Scientist: The target is testis-expressed sequence 11 protein, possibly just one domain, from a placental mammal. Its sequence is: LSQFCPSDQVILIAQKTCLLMAASVDLEQGRKASTAFEQTRFLNRALEQIHKCRDIWNLLKETGDFSNDPCETLLLLYEFEVKAKMNDPLLDSFLESVWDLPLLESKTLEIIAILAMEMPAYYPSIALKALKRALLLHKRKESFDVFKYSNCLHNLINLLVPGGVPNAELCSLEEVWDYFEDALSHT

Our starting design, a 63-residue minibinder, is: MKEQDEKLKKKFPEKVDERYKEFEKELKDEDLSPEEKKERLENHRKTLKKYEKLFEQILKQFE

The predicted pose of the binder on its target:
Amino acid sequence: LSQFCPSDQVILIAQKTCLLMAASVDLEQGRKASTAFEQTRFLNRALEQIHKCRDIWNLLKETGDFSNDPCETLLLLYEFEVKAKMNDPLLDSFLESVWDLPLLESKTLEIIAILAMEMPAYYPSIALKALKRALLLHKRKESFDVFKYSNCLHNLINLLVPGGVPNAELCSLEEVWDYFEDALSHT
Amino acid sequence: MKEQDEKLKKKFPEKVDERYKEFEKELKDEDLSPEEKKERLENHRKTLKKYEKLFEQILKQFE
Repeated sequence: LSQFCPSDQVILIAQKTCLLMAASVDLEQGRKASTAFEQTRFLNRALEQIHKCRDIWNLLKETGDFSNDPCETLLLLYEFEVKAKMNDPLLDSFLESVWDLPLLESKTLEIIAILAMEMPAYYPSIALKALKRALLLHKRKESFDVFKYSNCLHNLINLLVPGGVPNAELCSLEEVWDYFEDALSHT
Repeated sequence: MKEQDEKLKKKFPEKVDERYKEFEKELKDEDLSPEEKKERLENHRKTLKKYEKLFEQILKQFE
């Protein structure tokens, strides 16, 4: 694997890029679909392309430094959206496999929370977990960005407002109080 | 449970008032005109009122 030629890398990049684009297009068609049958068809195709792309991406990562390539992050987001829209029974196991990945930045977690708010099942629990983790990551950064932290905290508070999150069982009143104290301290 | 909730409802306006007083104190040290300080205080009070409203809305879920 460490002996990949430069031409092999170019082929893998082309394959990865084509599959990532195809998955994005099929996911968009699933978003636009007018029937459940059409939506399921497009989302299944997107998922197949995501898996193929991930296989190519895993090979490509062995050939060089791709730390600036967003491919793995996009594959994570696309797979989350596909599984969530399909009510895939493997959604929970998928999420358990990715929560602790070091590439899962606070921005990515905030996007996961937004997407989860669009889904009926697991919507508030997933969104809350993603935002809680994003807050922790903001605190762990060497250079604390109070503006980004405050925006993330505000999004979490808004998640708890009636009309968006129907279930007070997601968060104790003591936790709500702590979030509000934290938000006030940064005003 | 319900008694603890009522205590927190009463405490939150006190917390908001504490934060406002801290902000007033911080603002005295700024090199700003009186008009700029007044505008900053008014904007801050509006922000704090929004948090009071949000807190009250969320508390209804615990009743």

Where does it sit?

Colleague: Its two helices cover a largely hydrophobic, mostly helical patch including the target's Leu173, Val176, Trp177, Phe180 and Leu184. Residues numbered above 63 are always the target's. All structures and binding effects here are computed, not measured, and may be mistaken.

Scientist: Does K15S/H44S/L54D make this a weaker binder?

Colleague: Yes, far weaker by prediction, with no reliable pose. The binder's Lys15 had a salt bridge to Glu181, His44 touched Thr187, and Leu54 lay against Phe180. Shortening all three plausibly costs both charge pairing and packing.

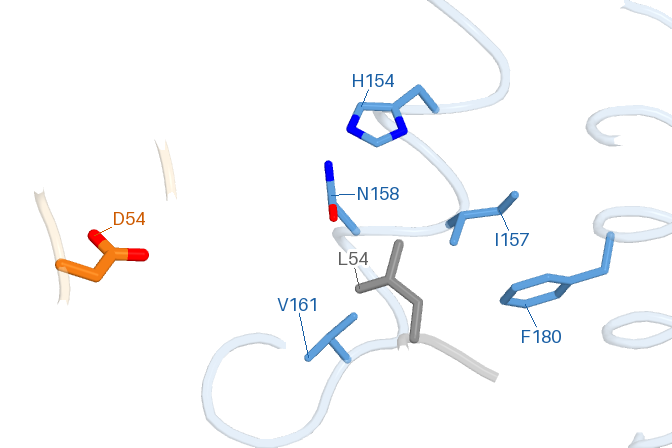
L54D (old side chain gray, new orange), overlaid on the reference pose near the target's Asn158, Val161 and Phe180 (blue). Dashes in these pictures mark polar contacts in a single prediction; the discussion ignores those that don't recur across predictions.

Scientist: How would K15I/L54Y/F62M fare against the reference, still our starting design?

Colleague: Likely far worse; the model cannot place it confidently. Isoleucine cannot keep the Glu181 salt bridge, and the binder loses Phe62's ring against Ala168, Leu173 and Val176. No single change can be blamed.

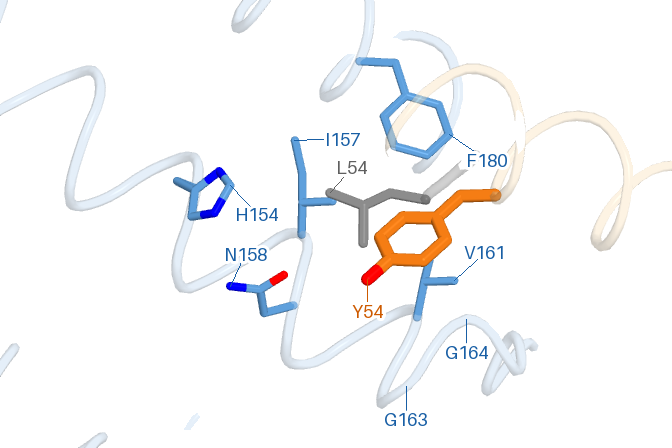
L54Y near the target's Ile157, Val161 and Phe180.

Scientist: True or false: F23L/H44K/L54K binds less tightly than the reference.

Colleague: False; it is predicted to bind more tightly, and becomes the reference. Lys54 keeps leucine's Phe180 contact, adds Val161 and hydrogen-bonds to Asn158. Lysine's greasy stem and polar tip seem suited to this border of the patch. Lys44 adds a hydrogen bond to Thr187's backbone, which may also help, while Leu23 only grazes that residue.

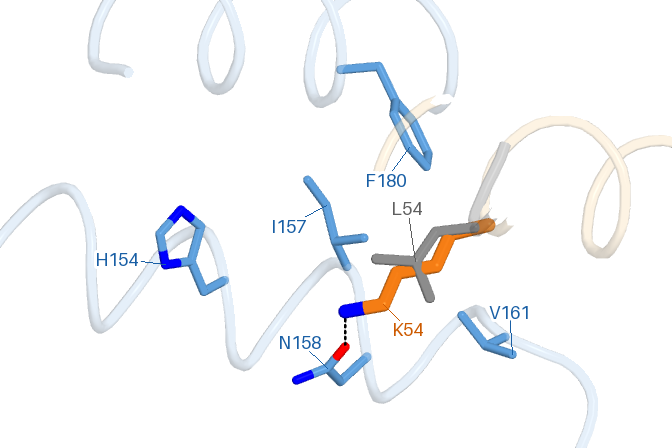
L54K beside the target's Asn158, Val161 and Phe180.

Scientist: Should I prioritize K11V/Y51N/K54V/F62W?

Colleague: No; predicted binding falls sharply, leaving no dependable pose. Valine cannot make Lys54's hydrogen bond, and tryptophan may crowd Phe62's place beside Leu173 and Val176. Lys11, on Trp177, and Tyr51, on Phe180, also shrink, so the cause is unresolved.

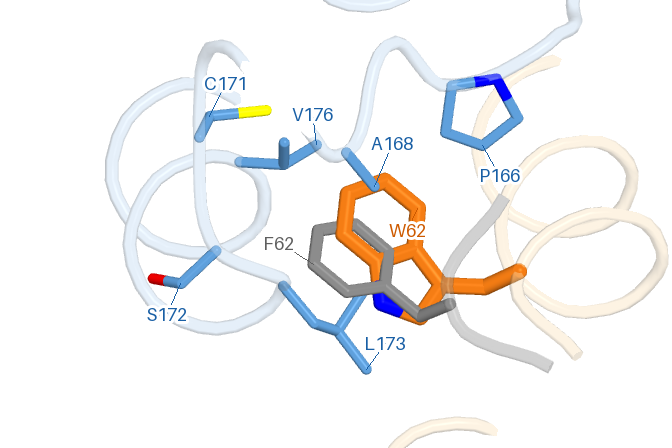
F62W near the target's Ala168, Leu173 and Val176.

Scientist: Would swapping the reference for L8K/V16Y/K54I/F55G be an improvement?

Colleague: No, a large predicted setback, with no convincing placement. Glycine removes the ring that covered Val176, Trp177 and Phe180, and tends to destabilize helices. Lys8 also brings charge to where leucine met Leu173 and Trp177.

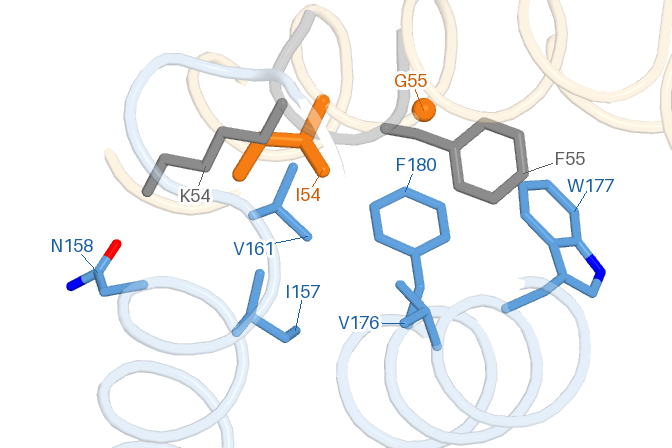
K54I and F55G near the target's Asn158, Trp177 and Phe180.

Scientist: I wonder whether Q4H/R19Y/Y51S/I58F weakens binding.

Colleague: Yes, greatly, according to the model, which finds no trustworthy pose. Arg19 had hydrogen-bonded to Leu184's backbone, and serine cannot span Tyr51's surface from Ile157 to Leu184. Phenylalanine may also overfill Ile58's space by Leu160 and Val176.

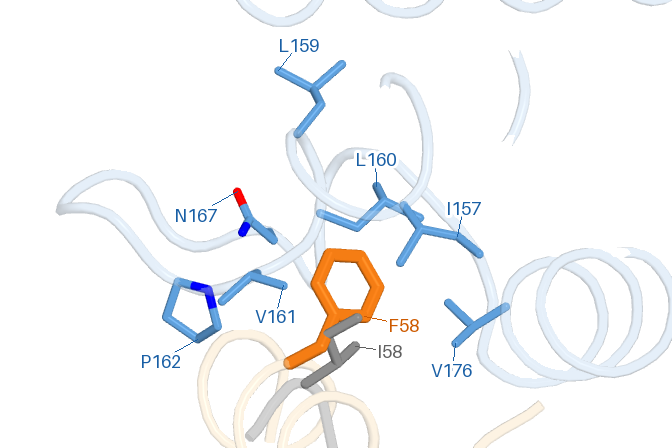
I58F, overlaid on the reference pose near the target's Leu160, Val161 and Val176.

Scientist: Were the binder to carry E3A/Q4E/Q57I, how would it fare?

Colleague: Likely on par with the reference, which stays. Binder positions 3 and 4 make no lasting contact before or after. Position 57 trades Pro162 for a faint touch on Val161, suggesting it is peripheral.

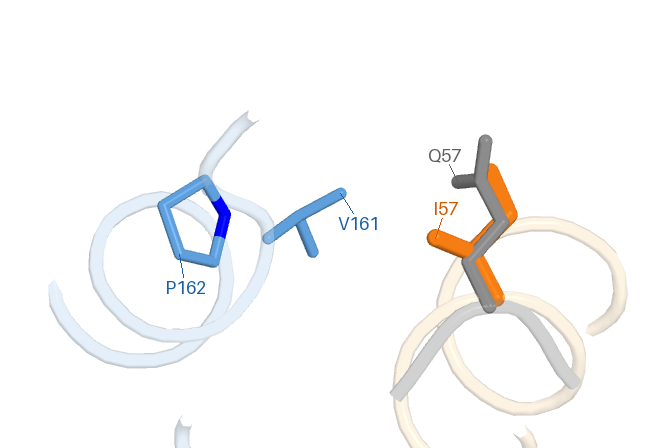
Q57I beside the target's Val161 and Pro162.

Scientist: True or false: D5I/Y20I/K50D/I58L binds less tightly.

Colleague: False; computed binding is tighter, making this the reference. Leu58 keeps Leu160, Val161 and Phe180, and exchanges Val176 for Pro166 and Ala168. Nearby, the binder's Gln61 gains a hydrogen bond to Pro166's backbone. Leucine, branching farther out than isoleucine, may fit this loop better, but its effect isn't isolated. Ile5 only skims Leu173, and positions 20 and 50 make no steady contact.

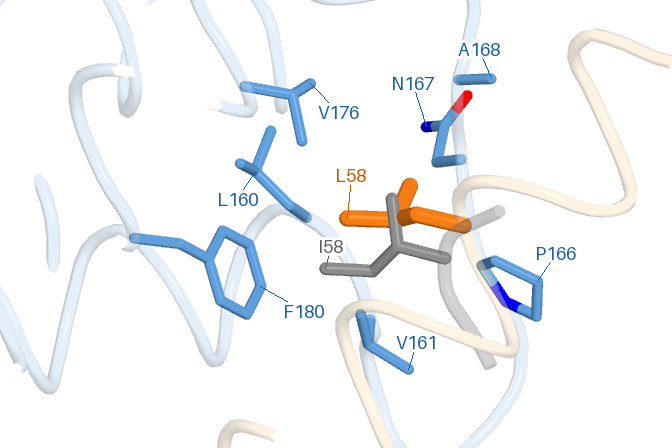
I58L among the target's Leu160, Val161, Pro166, Ala168 and Phe180.

Scientist: Is L8F/F12N/Q57N worth prioritizing?

Colleague: No; expected binding drops steeply, and the pose becomes uncertain. The binder's Phe12 covered Trp177, Phe180 and Leu184, a greasy surface that small, polar asparagine probably suits poorly. The bulkier Phe8, beside Leu173, could contribute too.

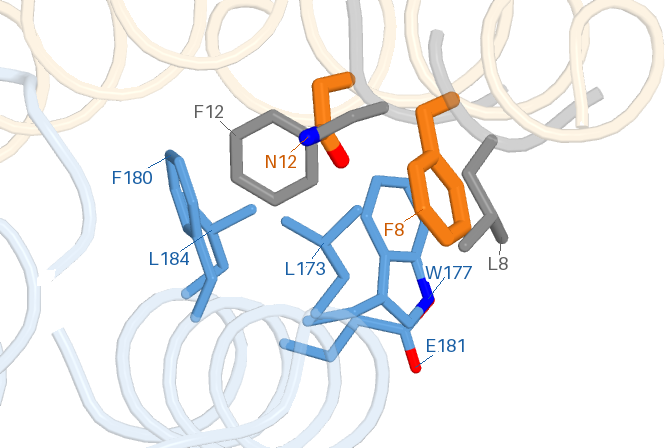
L8F and F12N near the target's Leu173, Trp177, Phe180 and Leu184.

Scientist: Would switching to K11R/Y51N/F55L improve our hit?

Colleague: No, it's predicted to be a lateral change, so the reference stays. Arg11 still lies on Trp177. Asn51 gives up much of tyrosine's packing but keeps Phe180 and the reference's hydrogen bond to His154. Leu55 retains Trp177 and Phe180, while the binder's Leu58 picks up Val176. Neither aromatic ring looks indispensable here.

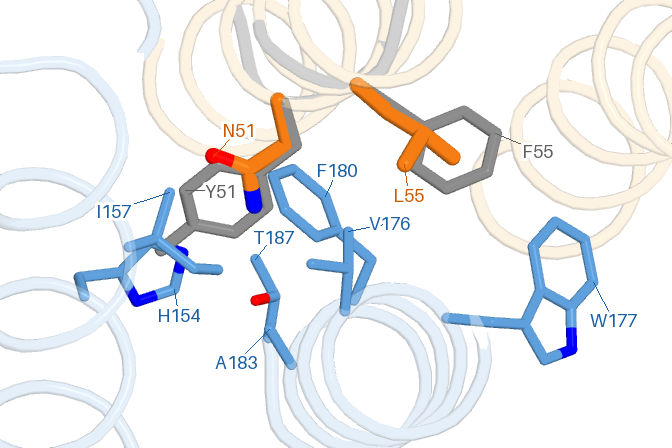
Y51N and F55L near the target's His154, Trp177 and Phe180.

Scientist: Does Q4V/L8M/K11Y/Q57Y give a weaker binder?

Colleague: Not weaker, just equivalent in the predictions, and we keep the reference. Met8 preserves leucine's contacts with Leu173 and Trp177, as a flexible hydrophobic substitute might. Tyr57 still meets Pro166. Val4 and Tyr11 only brush Leu173 and Trp177 respectively, at little apparent cost.

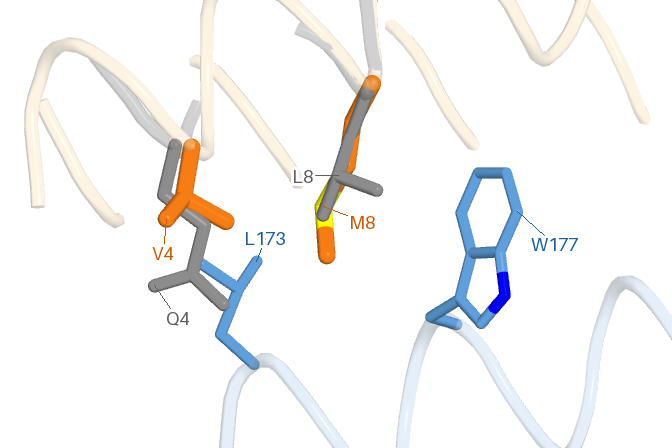
L8M and Q4V beside the target's Leu173 and Trp177.

Scientist: How would Y51T/F55L/Q61L compare with the reference?

Colleague: Likely worse. Thr51 keeps only Phe180, losing the His154 hydrogen bond. Leu61 touches Pro162 and Pro166, but its side chain cannot replace glutamine's hydrogen bonds to the backbone of Pro166 and Ala168. Since F55L was tolerated earlier, those polar losses are the likelier explanation.

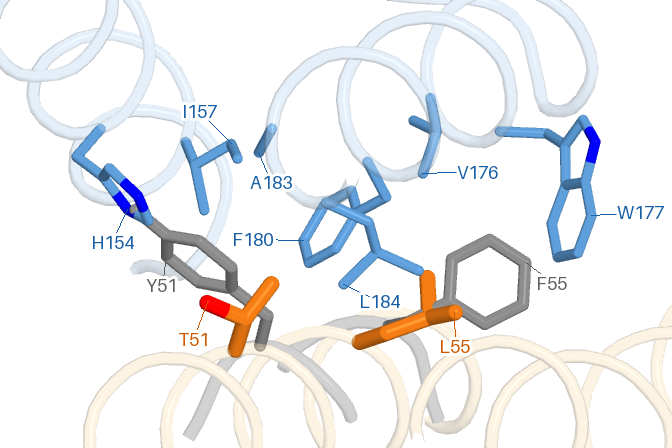
Y51T and F55L near the target's His154, Trp177 and Phe180.

Scientist: True or false: F12A/R19K/F55N binds less tightly than the reference.

Colleague: True, much less tightly by prediction, with no settled pose. The binder loses two rings facing Trp177 and Phe180, probably leaving them poorly covered. Lysine keeps Arg19's charge but may not reproduce its hydrogen bonds to the backbone of Leu184 and Thr187.

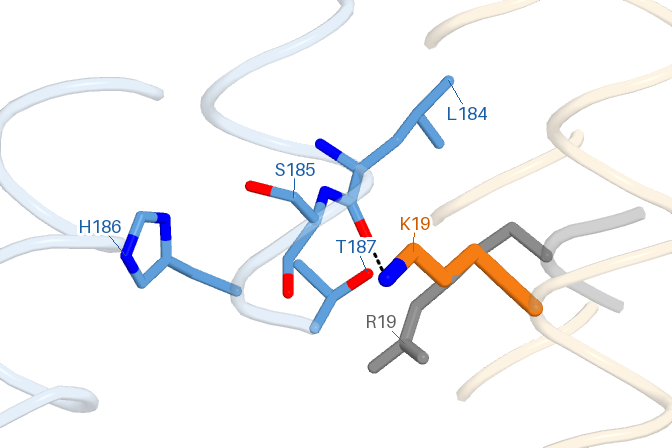
R19K near the target's Leu184, Ser185 and Thr187.

Scientist: Should I put L8E/L48F/Y51K high on my list?

Colleague: No; modelled binding falls heavily, and no pose is convincing. Glutamate and lysine bring charges to where Leu8 met Trp177 and Tyr51 met Phe180, and burying charge is usually costly. Phe48 also adds bulk beside Leu184 and Thr187.

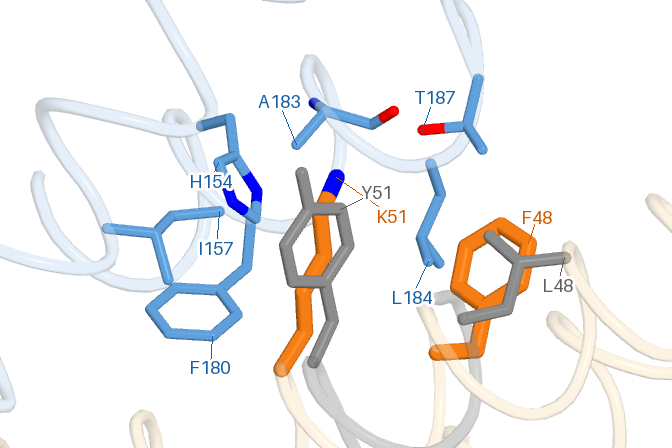
Y51K and L48F, overlaid on the reference pose near the target's His154, Phe180 and Leu184.

Scientist: Would replacing the reference with K11Q/K54Y/L58N help?

Colleague: No, a predicted setback. Tyr54 keeps Val161 and Phe180 but loses the Asn158 hydrogen bond. Asn58 hydrogen-bonds to Leu160's backbone yet abandons Val161, Pro166, Ala168 and Phe180, while Gln11 hardly reaches Trp177. The new polar contacts apparently don't repay these losses.

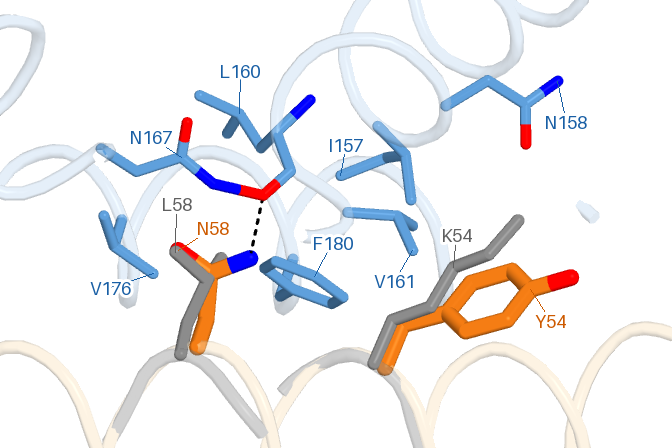
L58N and K54Y near the target's Asn158, Leu160, Val161 and Phe180.

Scientist: Might F12Y/F55W/L59F weaken the binder?

Colleague: Yes, severely in the prediction, which offers no credible pose. Phe12 and Phe55 already lay against Trp177 and Phe180, and Leu59 scarcely reached Leu173. Enlarging all three may overcrowd the interface or bury tyrosine's hydroxyl.

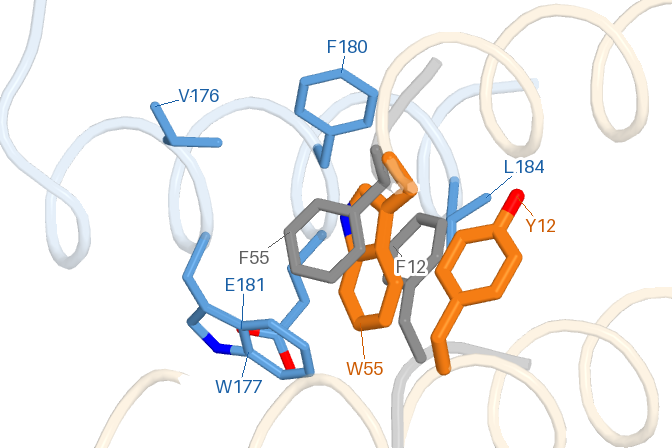
F55W and F12Y, overlaid on the reference pose near the target's Trp177, Phe180 and Leu184.

Scientist: Which design comes out best overall?

Colleague: The one combining F23L/H44K/L54K with D5I/Y20I/K50D/I58L. It is predicted to bind far better than the start, with a confidently modelled interface. Its sequence is: MKEQIEKLKKKFPEKVDERIKELEKELKDEDLSPEEKKERLENKRKTLKDYEKKFEQLLKQFE

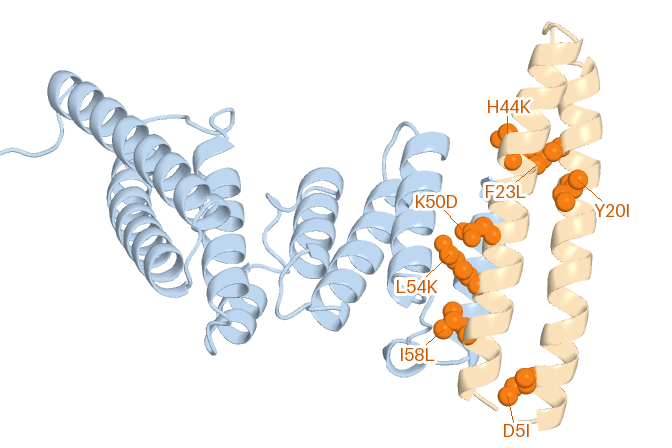
The final complex, with the target pale blue, the binder pale orange and side chains differing from the start as orange spheres.

Scientist: So what does this target want from a binder?

Colleague: The predictions favor well-fitted hydrophobic cover from Leu173 to Leu184, though the changes came in groups, so individual roles are inferred. On the binder, that means leucine or methionine at 8, phenylalanine at 12 and 62, and phenylalanine or leucine at 55, with leucine at 58 reaching the loop around Pro166.

Around that core, they favor polar partners: Lys15 for Glu181, tyrosine or asparagine at 51 for His154, Lys54 for Asn158, and Arg19 and Gln61 for the target's backbone. Positions 3, 4, 11 and 57 look adaptable. They disfavor designs that put charge at 8, put tiny or polar residues at 12, 55 or 58, enlarge several core side chains together, or strip away the surrounding hydrogen bonds.